User: The target is an SCP2 domain-containing protein from Pseudomonadota: MAMIDKDAFVASLNQDPEFAVAGRFFNGSMKLDMGDDPVLLTFRDGKLANLSTANTFDAADVAIRGSEEDWHEFLQLVPKPFYHDMFAAVVREGFEWSGDVVTLFAYYGAFRRMFDVMRQNATL

The starting binder is a nanobody: EVKLVESGGGLVQPGGSLRLSCAASGSTLRYFLMGWYRQTPGKQRDLVADITFDGSTYYGDSVKGRFTISRDNTKNTVYLQMNSLKPEDTAVYYCYGFSANFESYWGQGTQVTVSS

This is the structural model for those sequences.
Amino acid sequence: MAMIDKDAFVASLNQDPEFAVAGRFFNGSMKLDMGDDPVLLTFRDGKLANLSTANTFDAADVAIRGSEEDWHEFLQLVPKPFYHDMFAAVVREGFEWSGDVVTLFAYYGAFRRMFDVMRQNATL
Amino acid sequence: EVKLVESGGGLVQPGGSLRLSCAASGSTLRYFLMGWYRQTPGKQRDLVADITFDGSTYYGDSVKGRFTISRDNTKNTVYLQMNSLKPEDTAVYYCYGFSANFESYWGQGTQVTVSS
């Protein structure tokens, strides 16, 4: 079951001025494992260039995994405390991440804004 | 051992201002997600604000535009400037920090009371 309107999310993110500034130098990929709907996001020159279904063997610079129930909480417009932020959710709520932590921290504001835009396009 | 200590709470009239401080010892806060939440008896916790290590900020809807979070690395301290205070802002305010090694740290809380 898809938890986001993927087309609306891509359009909204690529029109978002805050994300454009925060992510303007980012080139890389992020894998989001949302239960039965894993997605791969590919960024090129600070834009979300592709969003597709992730395959098991797809490599990504950063991967984030959580249960479908935890992603449902994370994607609420007004999330419960510590579901409001990906790092907080990893520390407190059982999300897992892997991959390049240095890249994640360098662009953390961009990813935080991306998740805000994703919440605005959630189909919960 | 990392310790977080809040200060700056107190009694203030509606429309007033307070500045809370959260001073850290035992580690630099450079790579911490730092923030504040508040608790009113009988109600759910309310996420107030946080600030990331790259300076990005988040504010809960009920405080956006009135509260400002900031950090001062030279003093190893995080601040919450609270303006235009309302009675519904009355709560115990807790500082928190999440380190890069996935450890959580919590302050003891400071009471803020907004009342005529």
């Amino acid at each position: 079951m898809a938890m986001i309107d993927k087309d609306a999310f891509v359009a909204s993110l690529n029109q978002d001025p805050e994300f454009a500034v925060a992510g303007r130098f980012f080139n890389g990929s992020m894998k989001l494992d949302m239960g039965d709907d894993p997605v791969l996001l590919t960024f090129r020159d600070g834009k979300l260039a592709n969003l597709s279904t992730a395959n098991t063997f797809d490599a990504a610079d950063v991967a984030i995994r959580g249960s479908e129930e935890d992603w449902h909480e994370f994607l609420q417009l007004v999330p419960k405390p510590f579901y409001h932020d990906m790092f907080a959710a990893v520390v407190r709520e059982g999300f897992e991440w892997s991959g390049d932590v240095v890249t994640l921290f360098a662009y953390y504001g961009a990813f935080r804004r991306m998740f805000d835009v994703m919440r605005q396009n959630a189909t919960l | 051992e990392v310790k977080l200590v809040e200060s700056g709470g107190g009694l203030v009239q509606p429309g007033g201002s307070l500045r809370l401080s959260c001073a850290a010892s035992g580690s630099t806060l450079r790579y911490f997600l730092m923030g504040w939440y508040r608790q009113t008896p009988g109600k759910q916790r309310d996420l107030v604000a946080d600030i990331t290590f790259d300076g990005s900020t988040y504010y809960g809807d009920s405080v956006k535009g009135r509260f400002t979070i900031s950090r001062d690395n030279t003093k190893n301290t995080v601040y919450l400037q609270m303006n235009s205070l309302k009675p519904e802002d009355t709560a115990v305010y807790y500082c928190y920090g999440f380190s890069a090694n996935f450890e959580s740290y919590w302050g003891q809380g400071t009471q803020v009371t907004v009342s005529s």

Where do they meet?

Expert: Largely on target helices bearing F87, V91, R92, F105, Y108 and R112, plus a loop with F82, H84 and D85 and a strand with W97. The binder uses all three CDR loops and some framework. Numbering is sequential along each chain, without an antibody scheme. All structures and binding effects here are computed, and none is measured.

User: Is T52S+Y58V+F102A better, worse or a tie?

Expert: Far worse, by prediction, with no reliable pose. In CDR2, T52 originally rests on target Y108 and R112, and Y58 on target H84. CDR3's F102 lies against target F87, V90, V91 and W97. Shrinking all three probably removes too much packing.

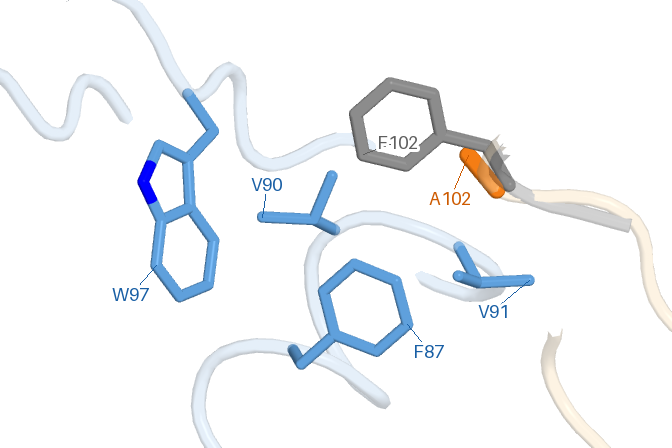
F102A beside target F87, V90, V91 and W97, with the old side chain gray, the new one orange and target residues blue. These views use one predicted model apiece and draw its polar contacts as dashes; some don't hold up in repeat predictions, and the text doesn't count them.

User: Is Y31I+Y96F+E103I tolerated without loss of affinity?

Expert: Yes, and predicted affinity even improves, making this the running best. CDR3's F96 keeps tyrosine's contact with target F82. Binder positions 31 and 103 give up faint contacts. Binder F32 now meets target F87, F105 and Y108, while CDR2's F53 and D54 lose their hold. That rearrangement may help, but no single swap can be credited.

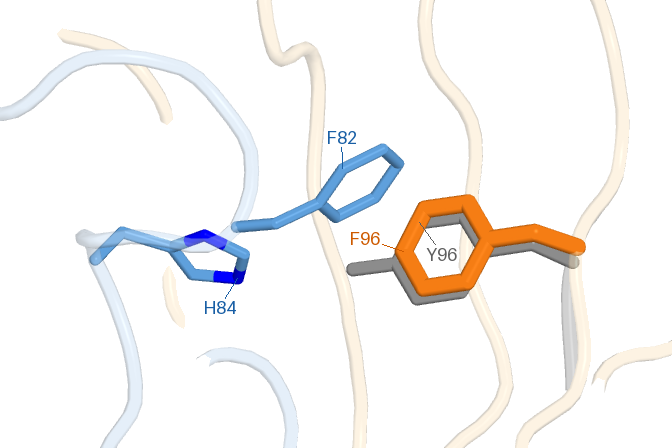
Y96F near target F82 and H84.

User: Does Y58W+F98H+S99E+A100I give better affinity than the running best?

Expert: No, far poorer predicted affinity, and no dependable pose. CDR3's F98 normally nestles among target F82, F87, A88, V91 and R92. Polar histidine may suit that largely oily patch badly, though the other swaps could contribute.

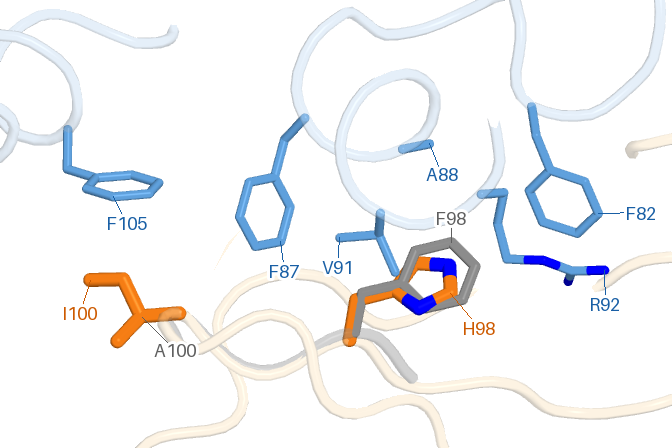
F98H and A100I with target F82, F87, V91 and F105.

User: Would you expect S56L+F96P+A100Q to help the binder engage?

Expert: No, it should hinder engagement. P96 loses target F82, and CDR2's L56 trades a backbone hydrogen bond to target R112 for packing. Q100 reaches target F105, but binder R45 approaches target R92, bringing like charges together. Lost packing and repulsion plausibly cost binding.

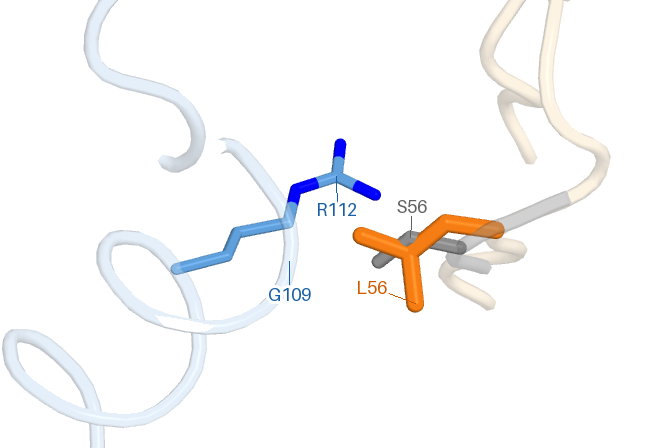
S56L beside target G109 and R112.

User: How do you rate L33F+F96I+F102L?

Expert: Very harmful, the prediction says. I96 and L102 keep their target partners, and CDR1's F33 extends from target A88 to D85 and F87. The contacts don't explain the drop.

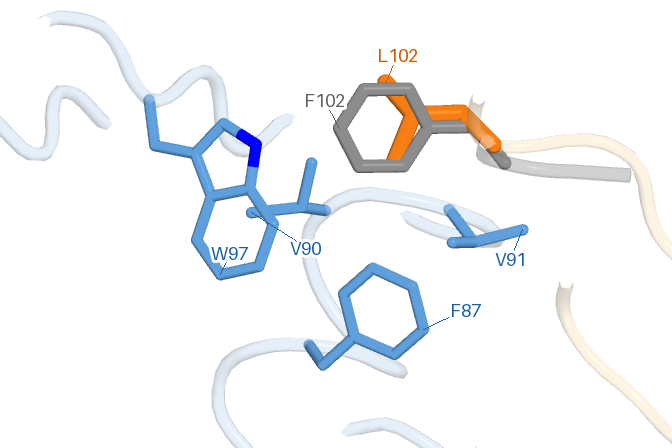
F102L against target F87, V90, V91 and W97.

User: How would you tag S56I+F96L+F98I?

Expert: Much worse in the model. I56 keeps its backbone bond and adds target G109, but L96 only grazes target F82, and I98 loses target F82 and R92. Aliphatic side chains seem to cover this patch less well than flat rings.

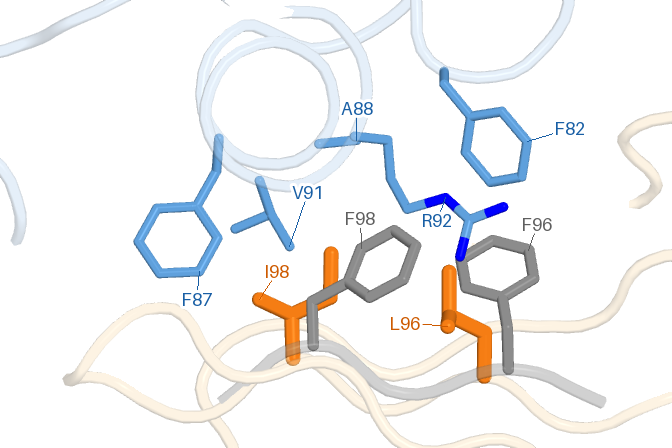
F98I and F96L with target F82, F87, V91 and R92.

User: Can the binder take I31F+F32G+F96Y+S104E without losing affinity?

Expert: Yes, and predicted affinity rises sharply, so this becomes the running best. CDR3's E104 replaces serine's faint contacts with packing on target V91 and a salt bridge to target R92. Y96 still meets target F82. In CDR1, F31 brushes target F105, and G32 gives up most of phenylalanine's packing, while binder F53 regains target F105. Charge pairing and freed space may both help, though neither is isolated.

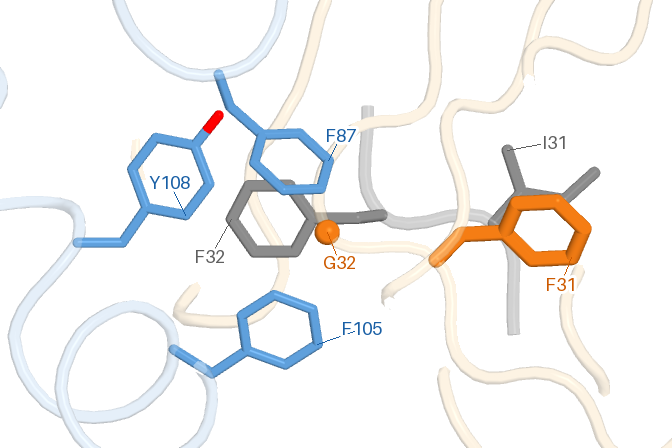
F32G and I31F near target F87, F105 and Y108.

User: Does T52Y+Y96F+S99D+E104V beat the running best on affinity?

Expert: No, computed affinity is far poorer, and the pose is uncertain. Valine cannot form E104's salt bridge, and tyrosine may crowd the spot T52 occupies against target Y108 and R112.

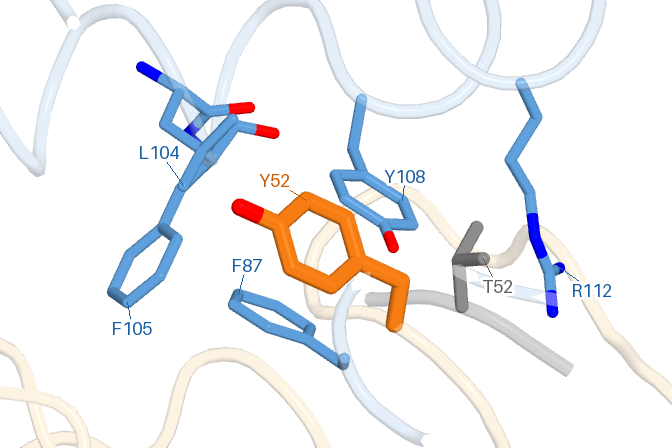
T52Y near target Y108 and R112.

User: Should F98E+S99V+A100I help engagement?

Expert: No, it should hinder it severely, and no credible pose emerges. Glutamate replaces F98's ring with a charge beside target F82, F87 and V91, where burial is probably costly. Isoleucine may also fit poorly where A100 meets target F105.

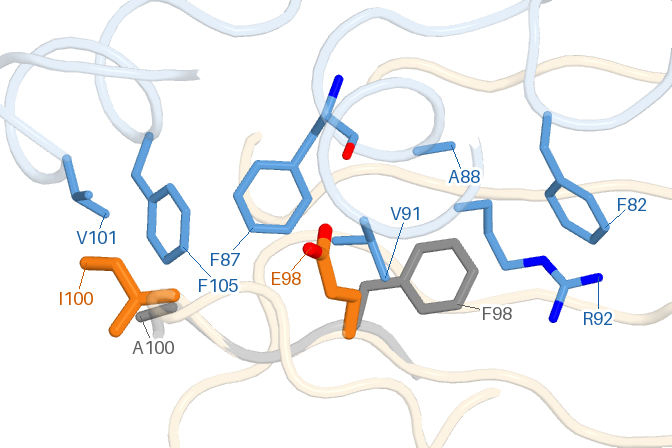
F98E and A100I near target F82, F87, V91 and F105, with the variant laid onto the earlier design's pose.

User: What is your rating of G32R+L33I+Y96F?

Expert: Most likely very harmful, with the binder's placement unresolved. G32 sits close to target F87, F105 and Y108, perhaps too oily a setting for arginine, and L33 rests on target D85. F96 appears in an earlier improvement, so the CDR1 swaps are likelier causes.

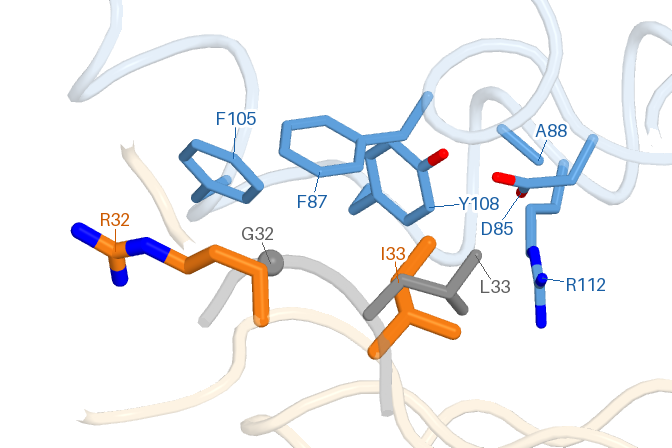
L33I and G32R near target D85, F87, F105 and Y108.

User: Better, worse or a tie for L33Y+S99A+A100K?

Expert: Far worse, as modelled. Y33 keeps target D85 and adds F87 and Y108, while K100 stays on target F105. However, binder L47, F53 and D54 lose packing on target P81, F105 and Y108, respectively. The added bulk may displace these neighbours.

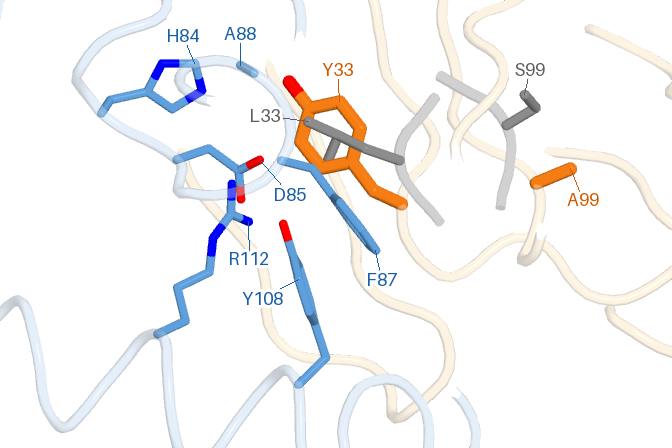
L33Y and S99A near target D85, F87 and Y108.

User: Is D54T+A100S+F102Y+E104D tolerated?

Expert: No, much predicted affinity is lost, along with any trustworthy pose. D54 normally hydrogen-bonds to the backbone of target G109, which threonine may not manage. Y102 brings a hydroxyl to a hydrophobic patch, and the shorter D104 may struggle to reach target R92.

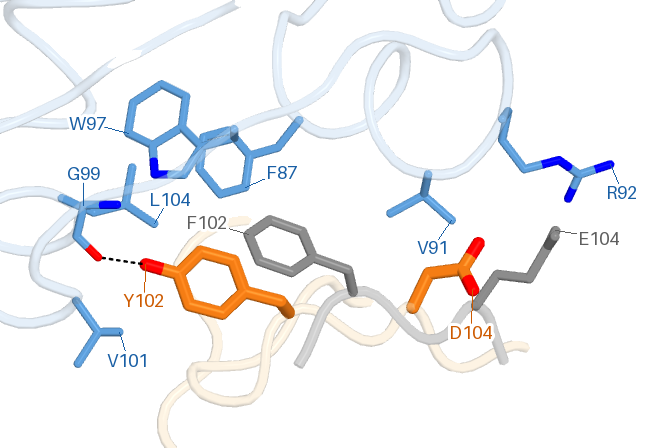
F102Y and E104D with target F87, V91, R92 and W97.

User: Does F31K+S99T+A100F+F102L improve on the running best's affinity?

Expert: No, it is predicted to be much poorer. K31 loses a light touch on target F105, which F100 still contacts. L102 no longer reaches target V101, and binder D54 leaves target Y108. These modest changes only partly explain the fall.

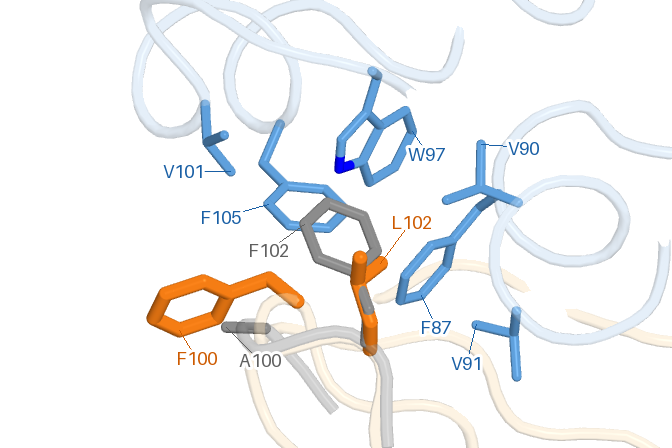
F102L and A100F with target F87, W97, V101 and F105.

User: Would you expect G32L+T52V+D54T+F102Y to help?

Expert: No, it should hinder binding greatly. L32 takes over target F87 and V91 from position 102, where tyrosine hydrogen-bonds to the backbone of target W97. V52 moves to target F87 and A88, and T54 bonds to target D85 instead of G109. Binder Y96 and F98 both lose target F82, which the new contacts apparently cannot offset.

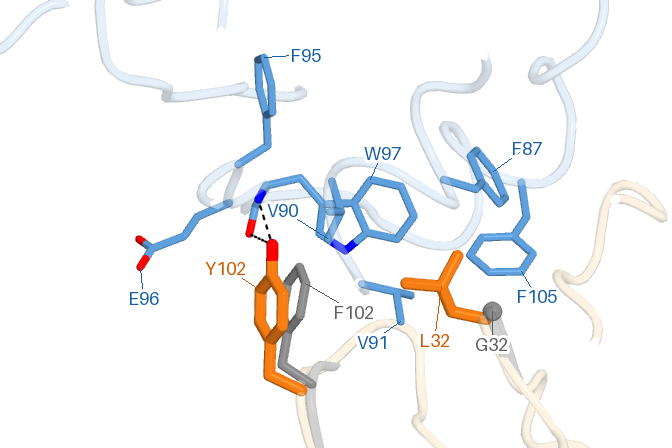
F102Y and G32L near target F87, V91 and W97, with the old binder laid onto the new pose.

User: How does F31W+G32L+T52L+F102Y rate?

Expert: Probably very harmful, and the model settles on no pose. Every swap adds bulk, and G32 and T52 already lie near target Y108, so crowding is a reasonable guess.

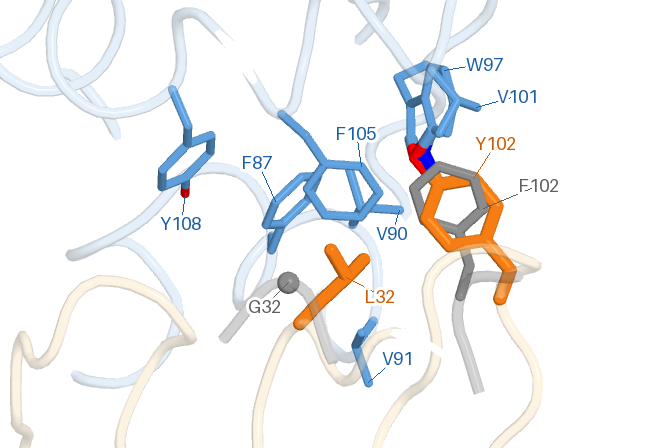
F102Y and G32L near target F87, W97, F105 and Y108.

User: Which tag fits D54S+Y96N+F102P?

Expert: Worse, by a wide predicted margin. N96 loses target F82, and P102 retains only target V90. The binder shifts, with S54 bonding to target D85 instead of G109. Removing both rings probably loosens CDR3's grip.

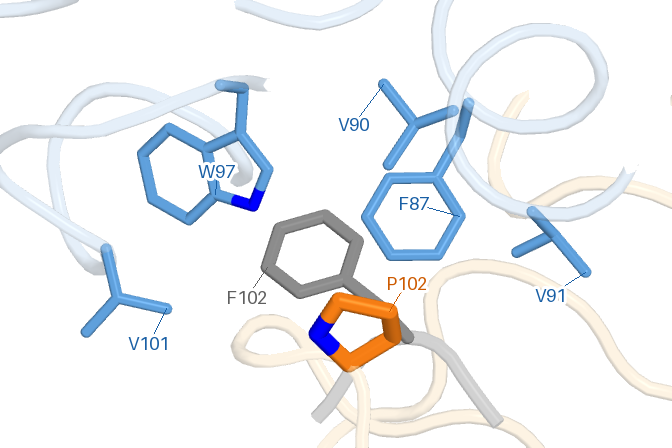
F102P beside target F87, V90, V91 and W97.

User: Does affinity survive F31I+L33I+T52S+Y96N?

Expert: No, predicted affinity falls steeply. I31 loses its faint contact, N96 loses target F82, and S52 loses target R112. I33 moves from target D85 to F87 and Y108, while binder D50 approaches D85. Thinner packing and repulsion between the acids may both contribute.

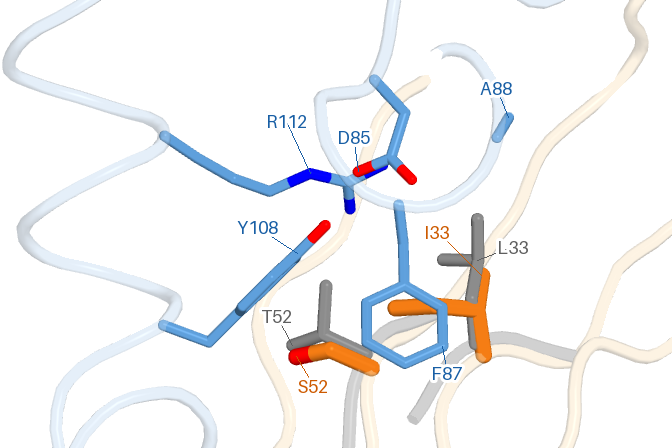
L33I and T52S near target D85, F87, Y108 and R112.

User: Does G32S+L33D+F102I bind more tightly than the running best?

Expert: No, far more weakly by prediction, with no convincing pose. Aspartate replaces the leucine resting on target D85, inviting repulsion, and isoleucine may fill F102's place poorly.

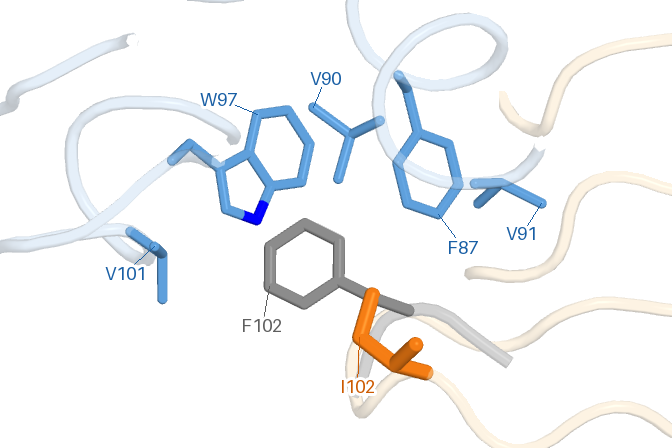
F102I against target F87, V90, V91, W97 and V101.

User: Which design comes out best overall?

Expert: The one carrying Y31F+F32G+E103I+S104E relative to the start, with tyrosine restored at position 96. It is predicted to bind far better than the start, with a confidently modelled interface.

Its sequence is: EVKLVESGGGLVQPGGSLRLSCAASGSTLRFGLMGWYRQTPGKQRDLVADITFDGSTYYGDSVKGRFTISRDNTKNTVYLQMNSLKPEDTAVYYCYGFSANFIEYWGQGTQVTVSS

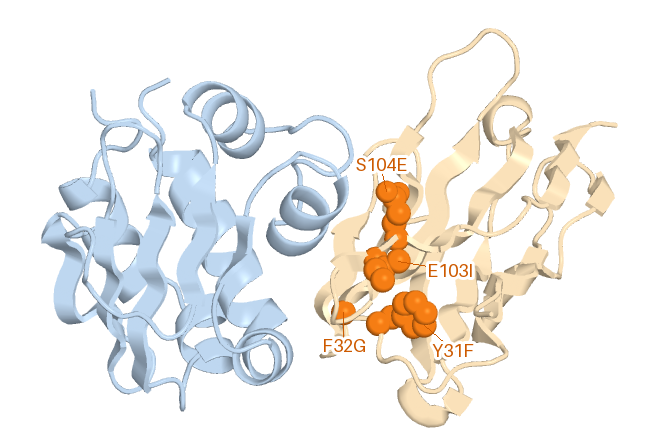
The whole final complex, with the target pale blue, the binder pale orange and side chains that differ from the start as orange spheres.

User: What does this target want from a binder?

Expert: The predictions favor aromatic rings in CDR3: phenylalanine or tyrosine at 96 against target F82, F98 across target F82, F87 and V91, and F102 against the hydrophobic patch around target V90 and W97. Polar partners complete the interface. Binder E104 pairs with target R92, D50 with target H84 and R112, and D54 with the backbone of target G109. The best design also keeps G32, T52 and A100 compact near target F105 and Y108, with L33 on target D85 and L47 and Y58 on target H84.

Because the swaps come in groups, these preferences are inferences. The predictions argue against replacing F98 or F102, dropping the ring at 96, putting charge into oily patches, placing an acid beside target D85, and adding bulk at binder 33, 52 or 100.